Side-chain swaps in an antibody Fv against an ArsR family regulator

The surface that the Fv covers on its target, a DNA-binding ArsR family transcriptional regulator from the Terrabacteria group, spans helices bearing leucine and alanine, an acidic loop between them, and nearby polar strands. Every structure here is predicted, and every change in binding is a computational model's estimate rather than a measurement.

Target sequence: MHASTHPPAWSEDVVTLAVEVLRVLADPTRLQLAGLLLDEERSVSELAAALGKPTPAVSQHLAKMRMARLVITRKQGTSVLYRVENDHVRQLVTDAIGHVEHLLDDVPAHHRVAGES

Starting Fv: VH: EVKLEESGAELVRPGASVTLSCAASGYISRSQVLHWVKQPPVGGLEWIGTLTPMFGIAAYNQNFKGRATLTADKSSSTAYMELRSLTSEDSAVYYCTRFRVRRTGGKSYGGLAYWGQGTSVTVSS VL: DIQMTQSPSSLSASLGGKVTITCQSSQDISDELGWYQHKPGKGPRLLIHYASNLAPDIPSRFSGSGSGRDYSFSISNLEPEDTATYYCLQTNTAPWTFGAGTKLELK

Here is the predicted structure of the unmutated complex.
Amino acid sequence: MHASTHPPAWSEDVVTLAVEVLRVLADPTRLQLAGLLLDEERSVSELAAALGKPTPAVSQHLAKMRMARLVITRKQGTSVLYRVENDHVRQLVTDAIGHVEHLLDDVPAHHRVAGES
Amino acid sequence: EVKLEESGAELVRPGASVTLSCAASGYISRSQVLHWVKQPPVGGLEWIGTLTPMFGIAAYNQNFKGRATLTADKSSSTAYMELRSLTSEDSAVYYCTRFRVRRTGGKSYGGLAYWGQGTSVTVSS
Amino acid sequence: DIQMTQSPSSLSASLGGKVTITCQSSQDISDELGWYQHKPGKGPRLLIHYASNLAPDIPSRFSGSGSGRDYSFSISNLEPEDTATYYCLQTNTAPWTFGAGTKLELK
């Protein structure tokens, strides 16, 4: 018997996992990696060259992102190509950056948006 | 289709600086990564470095660090390479190029697929 | 830096024939190697990527093979337009490095 038609509450598991996803993205390098993977799949070596970082360091970041299901891999020969996991991840990254770009776009002084207290 | 158009030939004196440009047209990815390659008159091709305009990040081959500077305009449609303190060893054709990774029909291509026509730089005393 | 040893430095070959060019890397590059054709007055043209995959619109008479440190590139049924300089490029580790090139001339 259904007593309610309310939308389901966020389960503790959903909240916990969502926080972990946000923690993984809360790193400048991992956010840049996500940005490079929005529209294109790339190898670790391509990403490392693009960021001017050592390949092992980039590989470690990508491993964390893969464990958090932010990126997925595909093999082509012996090469491993990374891309964002799905459109939800793409939209999450795009919206985070777009929000900040919007805040900084108007006049130079507006890049410091006063927080609500 | 991406097209890369480079600036015209340069004749410069030793010790001077030159700025070469590379304009992209057609499909332009927001996450575009541009590469620069040197072709000296004798010898083979040499990779200079990359520019990631989205982040303003440039990475350089050690052989060019401190002598080359890679930048892009605000729209990221035009990239620039400044070469400083020129010597006769800098006489070369300079290419801008882009890694192609867009999938069509489930295939991805991982190589420098789009090239400018090259800019000839001649350094003469 | 990864050194790419390309052989031979030059070749002469007959129309309709076959040539093979090799590149050996100083360390394992895990198939992160491309083959390029370069003609005067034009930018290089990507022929093969990831060691063995044809780039778009490249005829199947071009082929690549190899793994680890040892890579080969072949052109079958040689045509006059194949006169060019050919380069390998490793993209495994920055700085990315080219082979010294192979100049191919048709008799």

Binder residues carry H: or L: for the heavy or light chain, and target residues have no prefix. Numbering is sequential along each chain and follows no antibody scheme. In the starting design, CDR-H1 and CDR-H2 lie against the helices around Leu36, Ala50 and Leu51, CDR-H3 reaches the acidic loop and strands, and the light chain contacts residues including Ser45, Ala49 and Ser79. Each variant is made from, and compared with, the best design so far, called the current lead.

The swap H:V33Y, in CDR-H1, sharply decreases predicted affinity. H:Val33 rests against Ala50, whereas the tyrosine variant cannot be placed reliably on the target. A large aromatic ring probably does not fit where the compact valine sits.

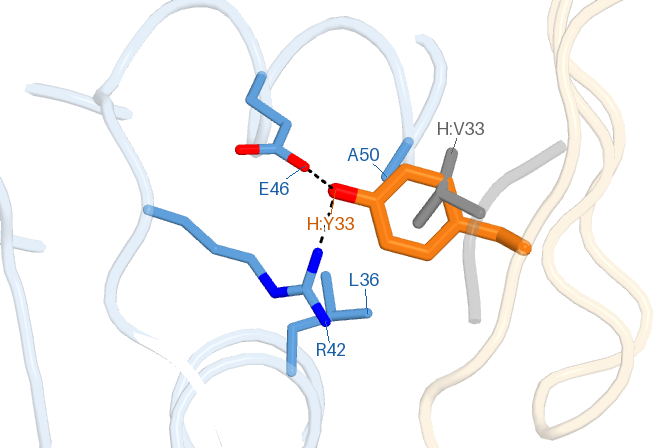
H:V33Y beside Leu36, Arg42, Glu46 and Ala50, with the old side chain gray, the new one orange and target residues blue. Here and below, any dashes link polar atoms that lie close in one sampled model; only those that persist from model to model count as bonds in the text.

A variant combining H:S29A in CDR-H1 with H:F55K in CDR-H2 is predicted to bind far worse. Beforehand, H:Ser29 only grazes Glu40, while H:Phe55 lies against Gln32, Leu36 and Leu51. Afterwards, the model finds no dependable binding arrangement. Putting a charge on a largely nonpolar patch is a plausible cause, although the effects of the two swaps cannot be separated.

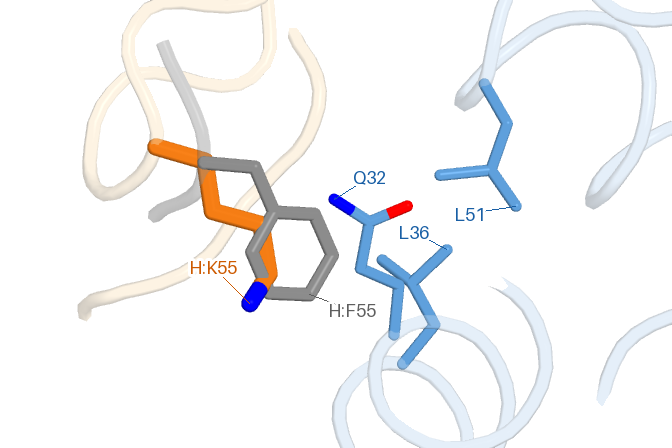
H:F55K near Gln32, Leu36 and Leu51, with the variant superimposed on the earlier design's pose.

With H:F55V and the CDR-H3 swap H:S108N, the modelled interaction gets weaker. H:Val55 touches Gln32 and Gly35 but misses the leucines that the ring reaches. H:Asn108 keeps the serine's hydrogen bonds to Glu41 and Gln76 and loses the one to Arg74. Elsewhere, H:Thr52 and H:Met54 gain packing, while hydrogen bonds to Arg42, Ser43 and Ala50 disappear. Either swap could be responsible.

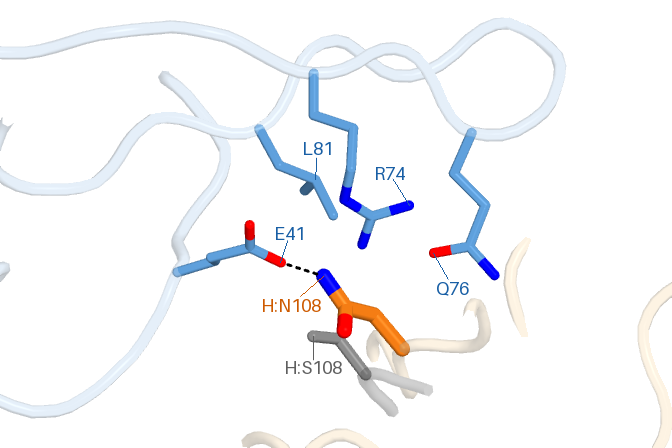
H:S108N with Glu41, Arg74, Gln76 and Leu81.

The H:V33E variant comes out behind in the prediction. Glutamate trades the valine's packing against Ala50 for a salt bridge with Arg42, and H:Ser31 loses a hydrogen bond to that arginine. Taken with the tyrosine result, this suggests that the site suits a small nonpolar side chain, even with a charged partner within reach.

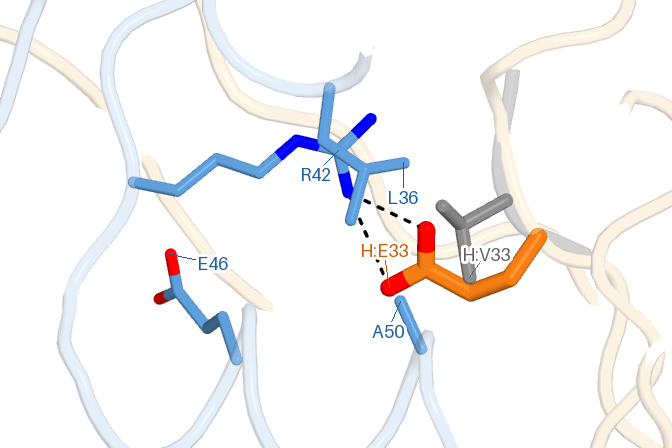
H:V33E among Leu36, Arg42, Glu46 and Ala50.

Pairing H:I57T in CDR-H2 with H:V101I in CDR-H3 increases predicted affinity. H:Thr57 gives up the isoleucine's contact with Leu51, while H:Ile101, a carbon larger than the valine that only skims the acidic residues, settles against Glu40. CDR-H1 also engages: H:Ser29 packs against Glu40, and H:Arg30 meets Leu38 and forms a salt bridge with Asp39. These gains apparently outweigh the loss of hydrogen bonds from H:Ser31 and H:Thr52 and of contact between H:Phe55 and Leu51. Neither swap can be credited alone, and both pass into the current lead.

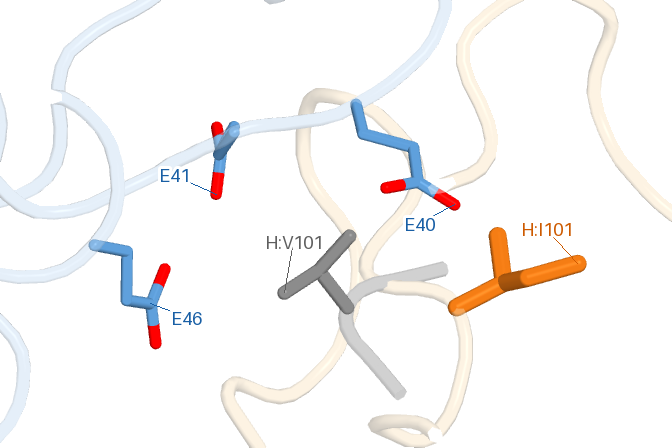
H:V101I next to Glu40, Glu41 and Glu46.

In CDR-H2, H:T52A makes the Fv much less likely to bind, by the model. The threonine only brushes Leu36 and Ala50, and the alanine packs against Ala50. Although other contacts form, H:Ser29 lets go of Glu40 and H:Arg30 leaves Leu38. The smaller side chain may let the heavy chain settle differently, at the expense of CDR-H1.

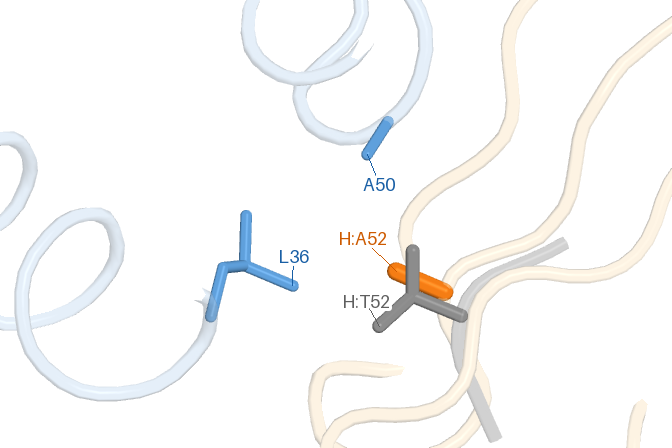
H:T52A with Leu36 and Ala50.

Together, H:R103H in CDR-H3 and L:E32N in CDR-L1 fall far behind the current lead in the prediction. H:His103 packs against Glu41, which the arginine hardly reaches, but the shorter, neutral L:Asn32 loses the glutamate's hydrogen bond to Ser45. The backbone bond to Ser45 moves from L:Asn92 to L:Thr91, and CDR-H1 loses packing against Leu38 and Glu40. Disturbed bonding around Ser45 may contribute, though neither swap is tested alone.

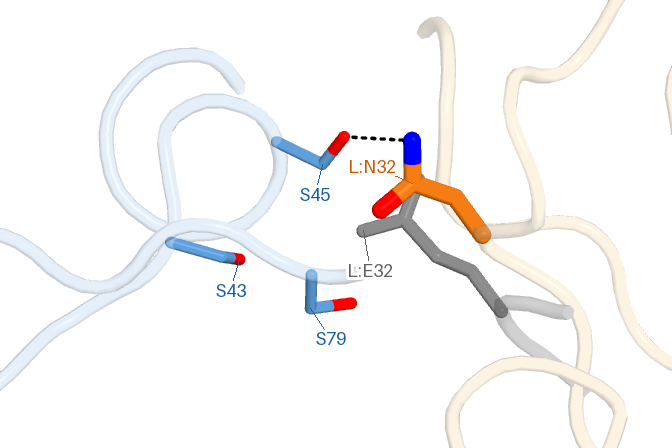
L:E32N beside Ser43, Ser45 and Ser79.

Predicted affinity decreases steeply when CDR-H3 takes both H:R102I and H:K107R. H:Arg102 forms a salt bridge with Glu46 and hydrogen-bonds to the Glu41 backbone through both its side chain and its own backbone, whereas isoleucine holds no lasting contact. H:Lys107 is marginal at Gln76, and its replacement finds no stable partner. Removing a positive charge from this acidic patch seems the likelier cause, but the pairing leaves that unproven.

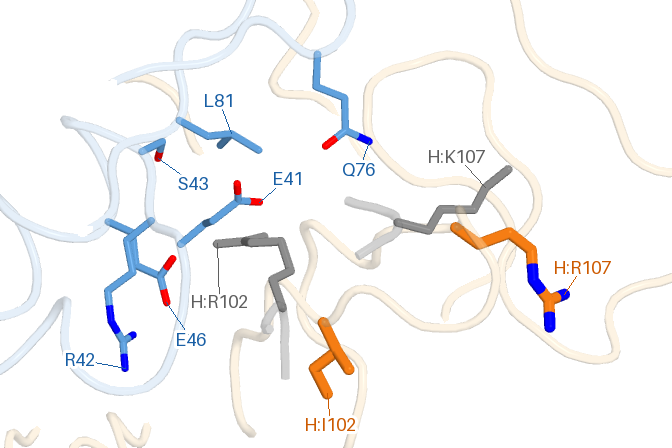
H:R102I and H:K107R with Glu41, Arg42, Ser43, Glu46, Gln76 and Leu81.

The CDR-H3 variant H:F99L is predicted to bind worse. Leucine lies against Glu46 as phenylalanine does, but CDR-H1 loses contacts with Leu38 and Glu40 while CDR-H2 regains them with Ala50 and Leu51. The broad ring may help hold the heavy chain in a position that suits CDR-H1.

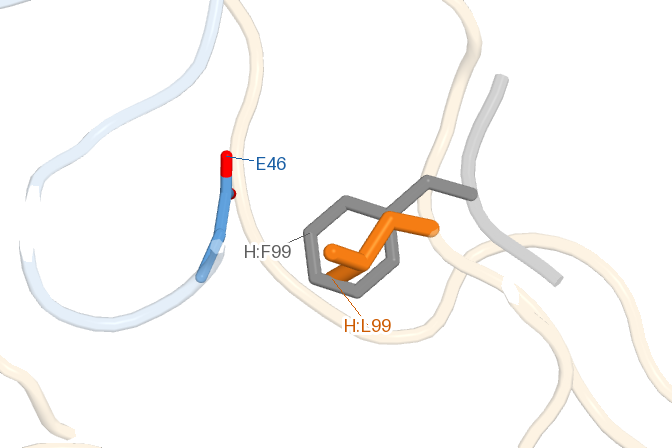
H:F99L next to Glu46.

With H:R30F in CDR-H1, the modelled interaction gets much weaker. H:Arg30 lies along Leu38 and Asp39 and pairs with the aspartate's charge, despite the nearby positive Arg90. Phenylalanine makes no persistent contact, and the links from H:Ser29 to Glu40 and from the H:Ser108 backbone to Gln76 also go. The arginine's contacts appear to be worth more than any relief from charge repulsion.

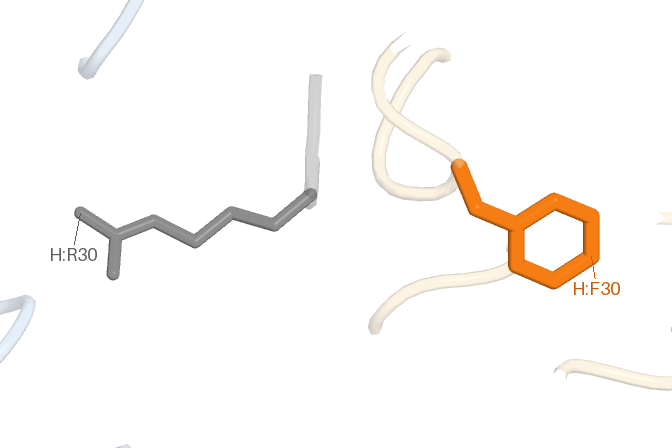
H:R30F, with the earlier binder superimposed on the new pose and no target residue near enough to draw.

At the same position, H:R30W decreases predicted affinity. Tryptophan forfeits the Asp39 salt bridge but packs against Leu38 and Thr94, and H:Arg102 gains contact with Leu81. This packing may explain why the penalty is smaller than with phenylalanine, though neither ring makes up for the arginine.

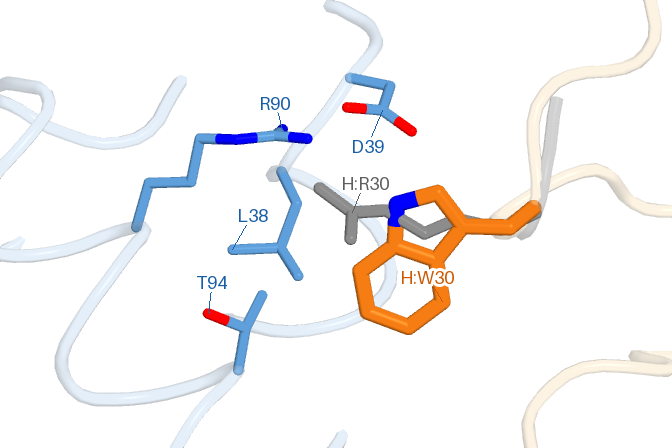
H:R30W among Leu38, Asp39, Arg90 and Thr94.

The neighbouring swap H:S29R leaves the Fv less likely to bind, by the model. In the current lead, H:Ser29 sits against Glu40 and hydrogen-bonds to it, whereas arginine merely grazes Asp39. H:Arg30 also exchanges its Leu38 packing and Asp39 salt bridge for a bridge with Glu101. A short hydroxyl side chain seems to fit here better than a long one of complementary charge.

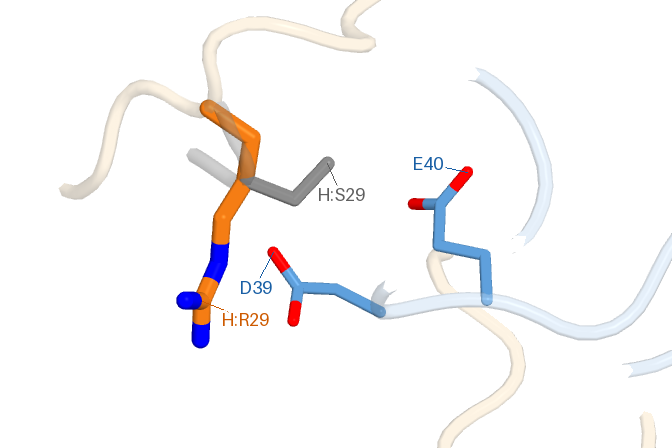
H:S29R beside Asp39 and Glu40.

H:G105D, in CDR-H3, comes out behind in the prediction. Neither residue has a stable contact with the target, so the contacts do not explain the result. Aspartate might restrict a loop shape that glycine allows, or add unwelcome charge near an acidic surface.

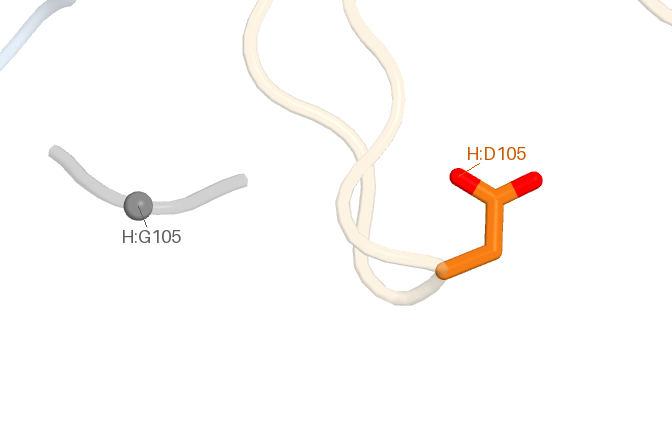
H:G105D, with the earlier binder overlaid on the new pose and no target residue within drawing range.

A variant carrying H:T104K and H:S108T, both in CDR-H3, is predicted to bind worse. H:Lys104 loses the threonine's packing against Arg83, perhaps through charge repulsion. Where H:Ser108 offers a backbone hydrogen bond to Gln76, H:Thr108 bonds to Arg74 and Gln76 and packs against the latter. H:Ile101, however, loses contact with Glu40. The added bonds do not rescue the pair, and each swap's share is unknown.

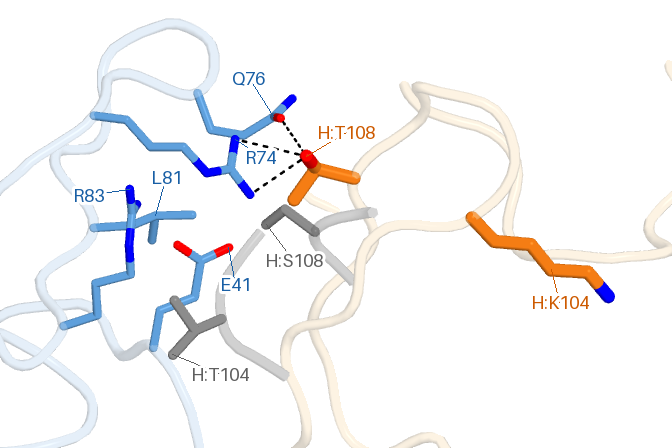
H:S108T and H:T104K with Glu41, Arg74, Gln76, Leu81 and Arg83.

H:S29K weakens the modelled interaction. Lysine hydrogen-bonds to the Asp39 backbone in place of the serine's hold on Glu40. As with H:S29R, H:Arg30 gives up its Leu38 packing and Asp39 bridge and pairs with Glu101, and here H:Ile101 also leaves Glu40. Both long, basic replacements thus appear to unsettle their neighbours at the acidic loop.

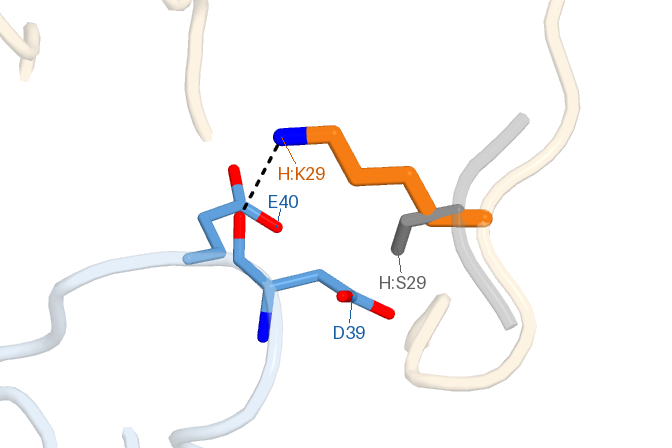
H:S29K near Asp39 and Glu40.

With H:T52V, predicted affinity increases. Valine keeps the branched shape of threonine but has a methyl in place of the hydroxyl, and it packs against Leu36 and Ala50, which the threonine only brushes. H:Phe55 regains Leu51 and H:Arg102 gains Leu81, without the CDR-H1 losses seen with alanine. The site therefore seems to need sufficient bulk as well as nonpolar character. The swap is kept.

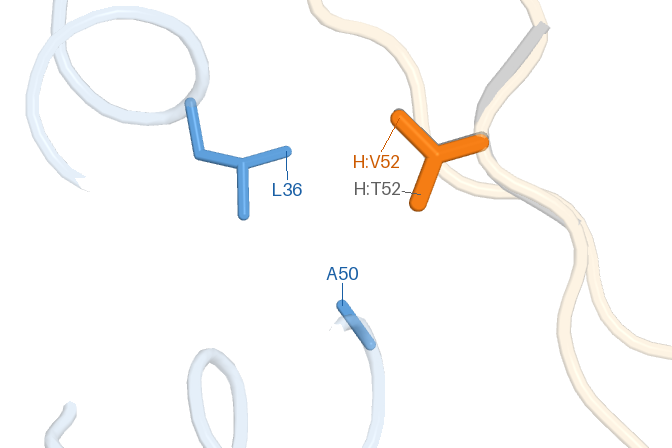
H:T52V beside Leu36 and Ala50.

The best design overall carries H:T52V, H:I57T and H:V101I. It is predicted to bind far better than the starting Fv, and its interface is modelled with confidence.

Final Fv: VH: EVKLEESGAELVRPGASVTLSCAASGYISRSQVLHWVKQPPVGGLEWIGTLVPMFGTAAYNQNFKGRATLTADKSSSTAYMELRSLTSEDSAVYYCTRFRIRRTGGKSYGGLAYWGQGTSVTVSS VL: DIQMTQSPSSLSASLGGKVTITCQSSQDISDELGWYQHKPGKGPRLLIHYASNLAPDIPSRFSGSGSGRDYSFSISNLEPEDTATYYCLQTNTAPWTFGAGTKLELK

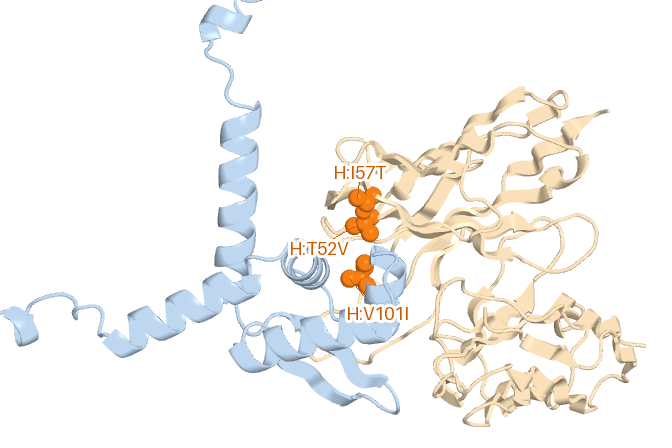
The whole final complex, with the target pale blue, the binder pale orange and side chains that differ from the start shown as orange spheres.

On the target's helical patch around Leu36, Ala50 and Leu51, the predictions favor nonpolar side chains of matched size: compact H:Val33, branched H:Val52 and, on evidence from paired swaps, aromatic H:Phe55. At the acidic loop they favor a small hydrogen-bonding H:Ser29 against Glu40 and a basic H:Arg30 at Asp39, with the ring of H:Phe99 against nearby Glu46. Paired swaps lend more tentative support to H:Ile101 at Glu40, H:Arg102 between Glu41 and Glu46, small polar H:Thr104 and H:Ser108 along the strands, and L:Glu32 at Ser45.

The predictions disfavor bulk or negative charge in place of H:Val33, trimming H:Val52 to alanine, aromatic replacements for H:Arg30, long basic replacements for H:Ser29 and aspartate in place of H:Gly105. A new salt bridge or hydrogen bond is no assurance of a gain when it displaces existing contacts. The model prefers a binder that fills the nonpolar patch while keeping its hold on the acidic loop.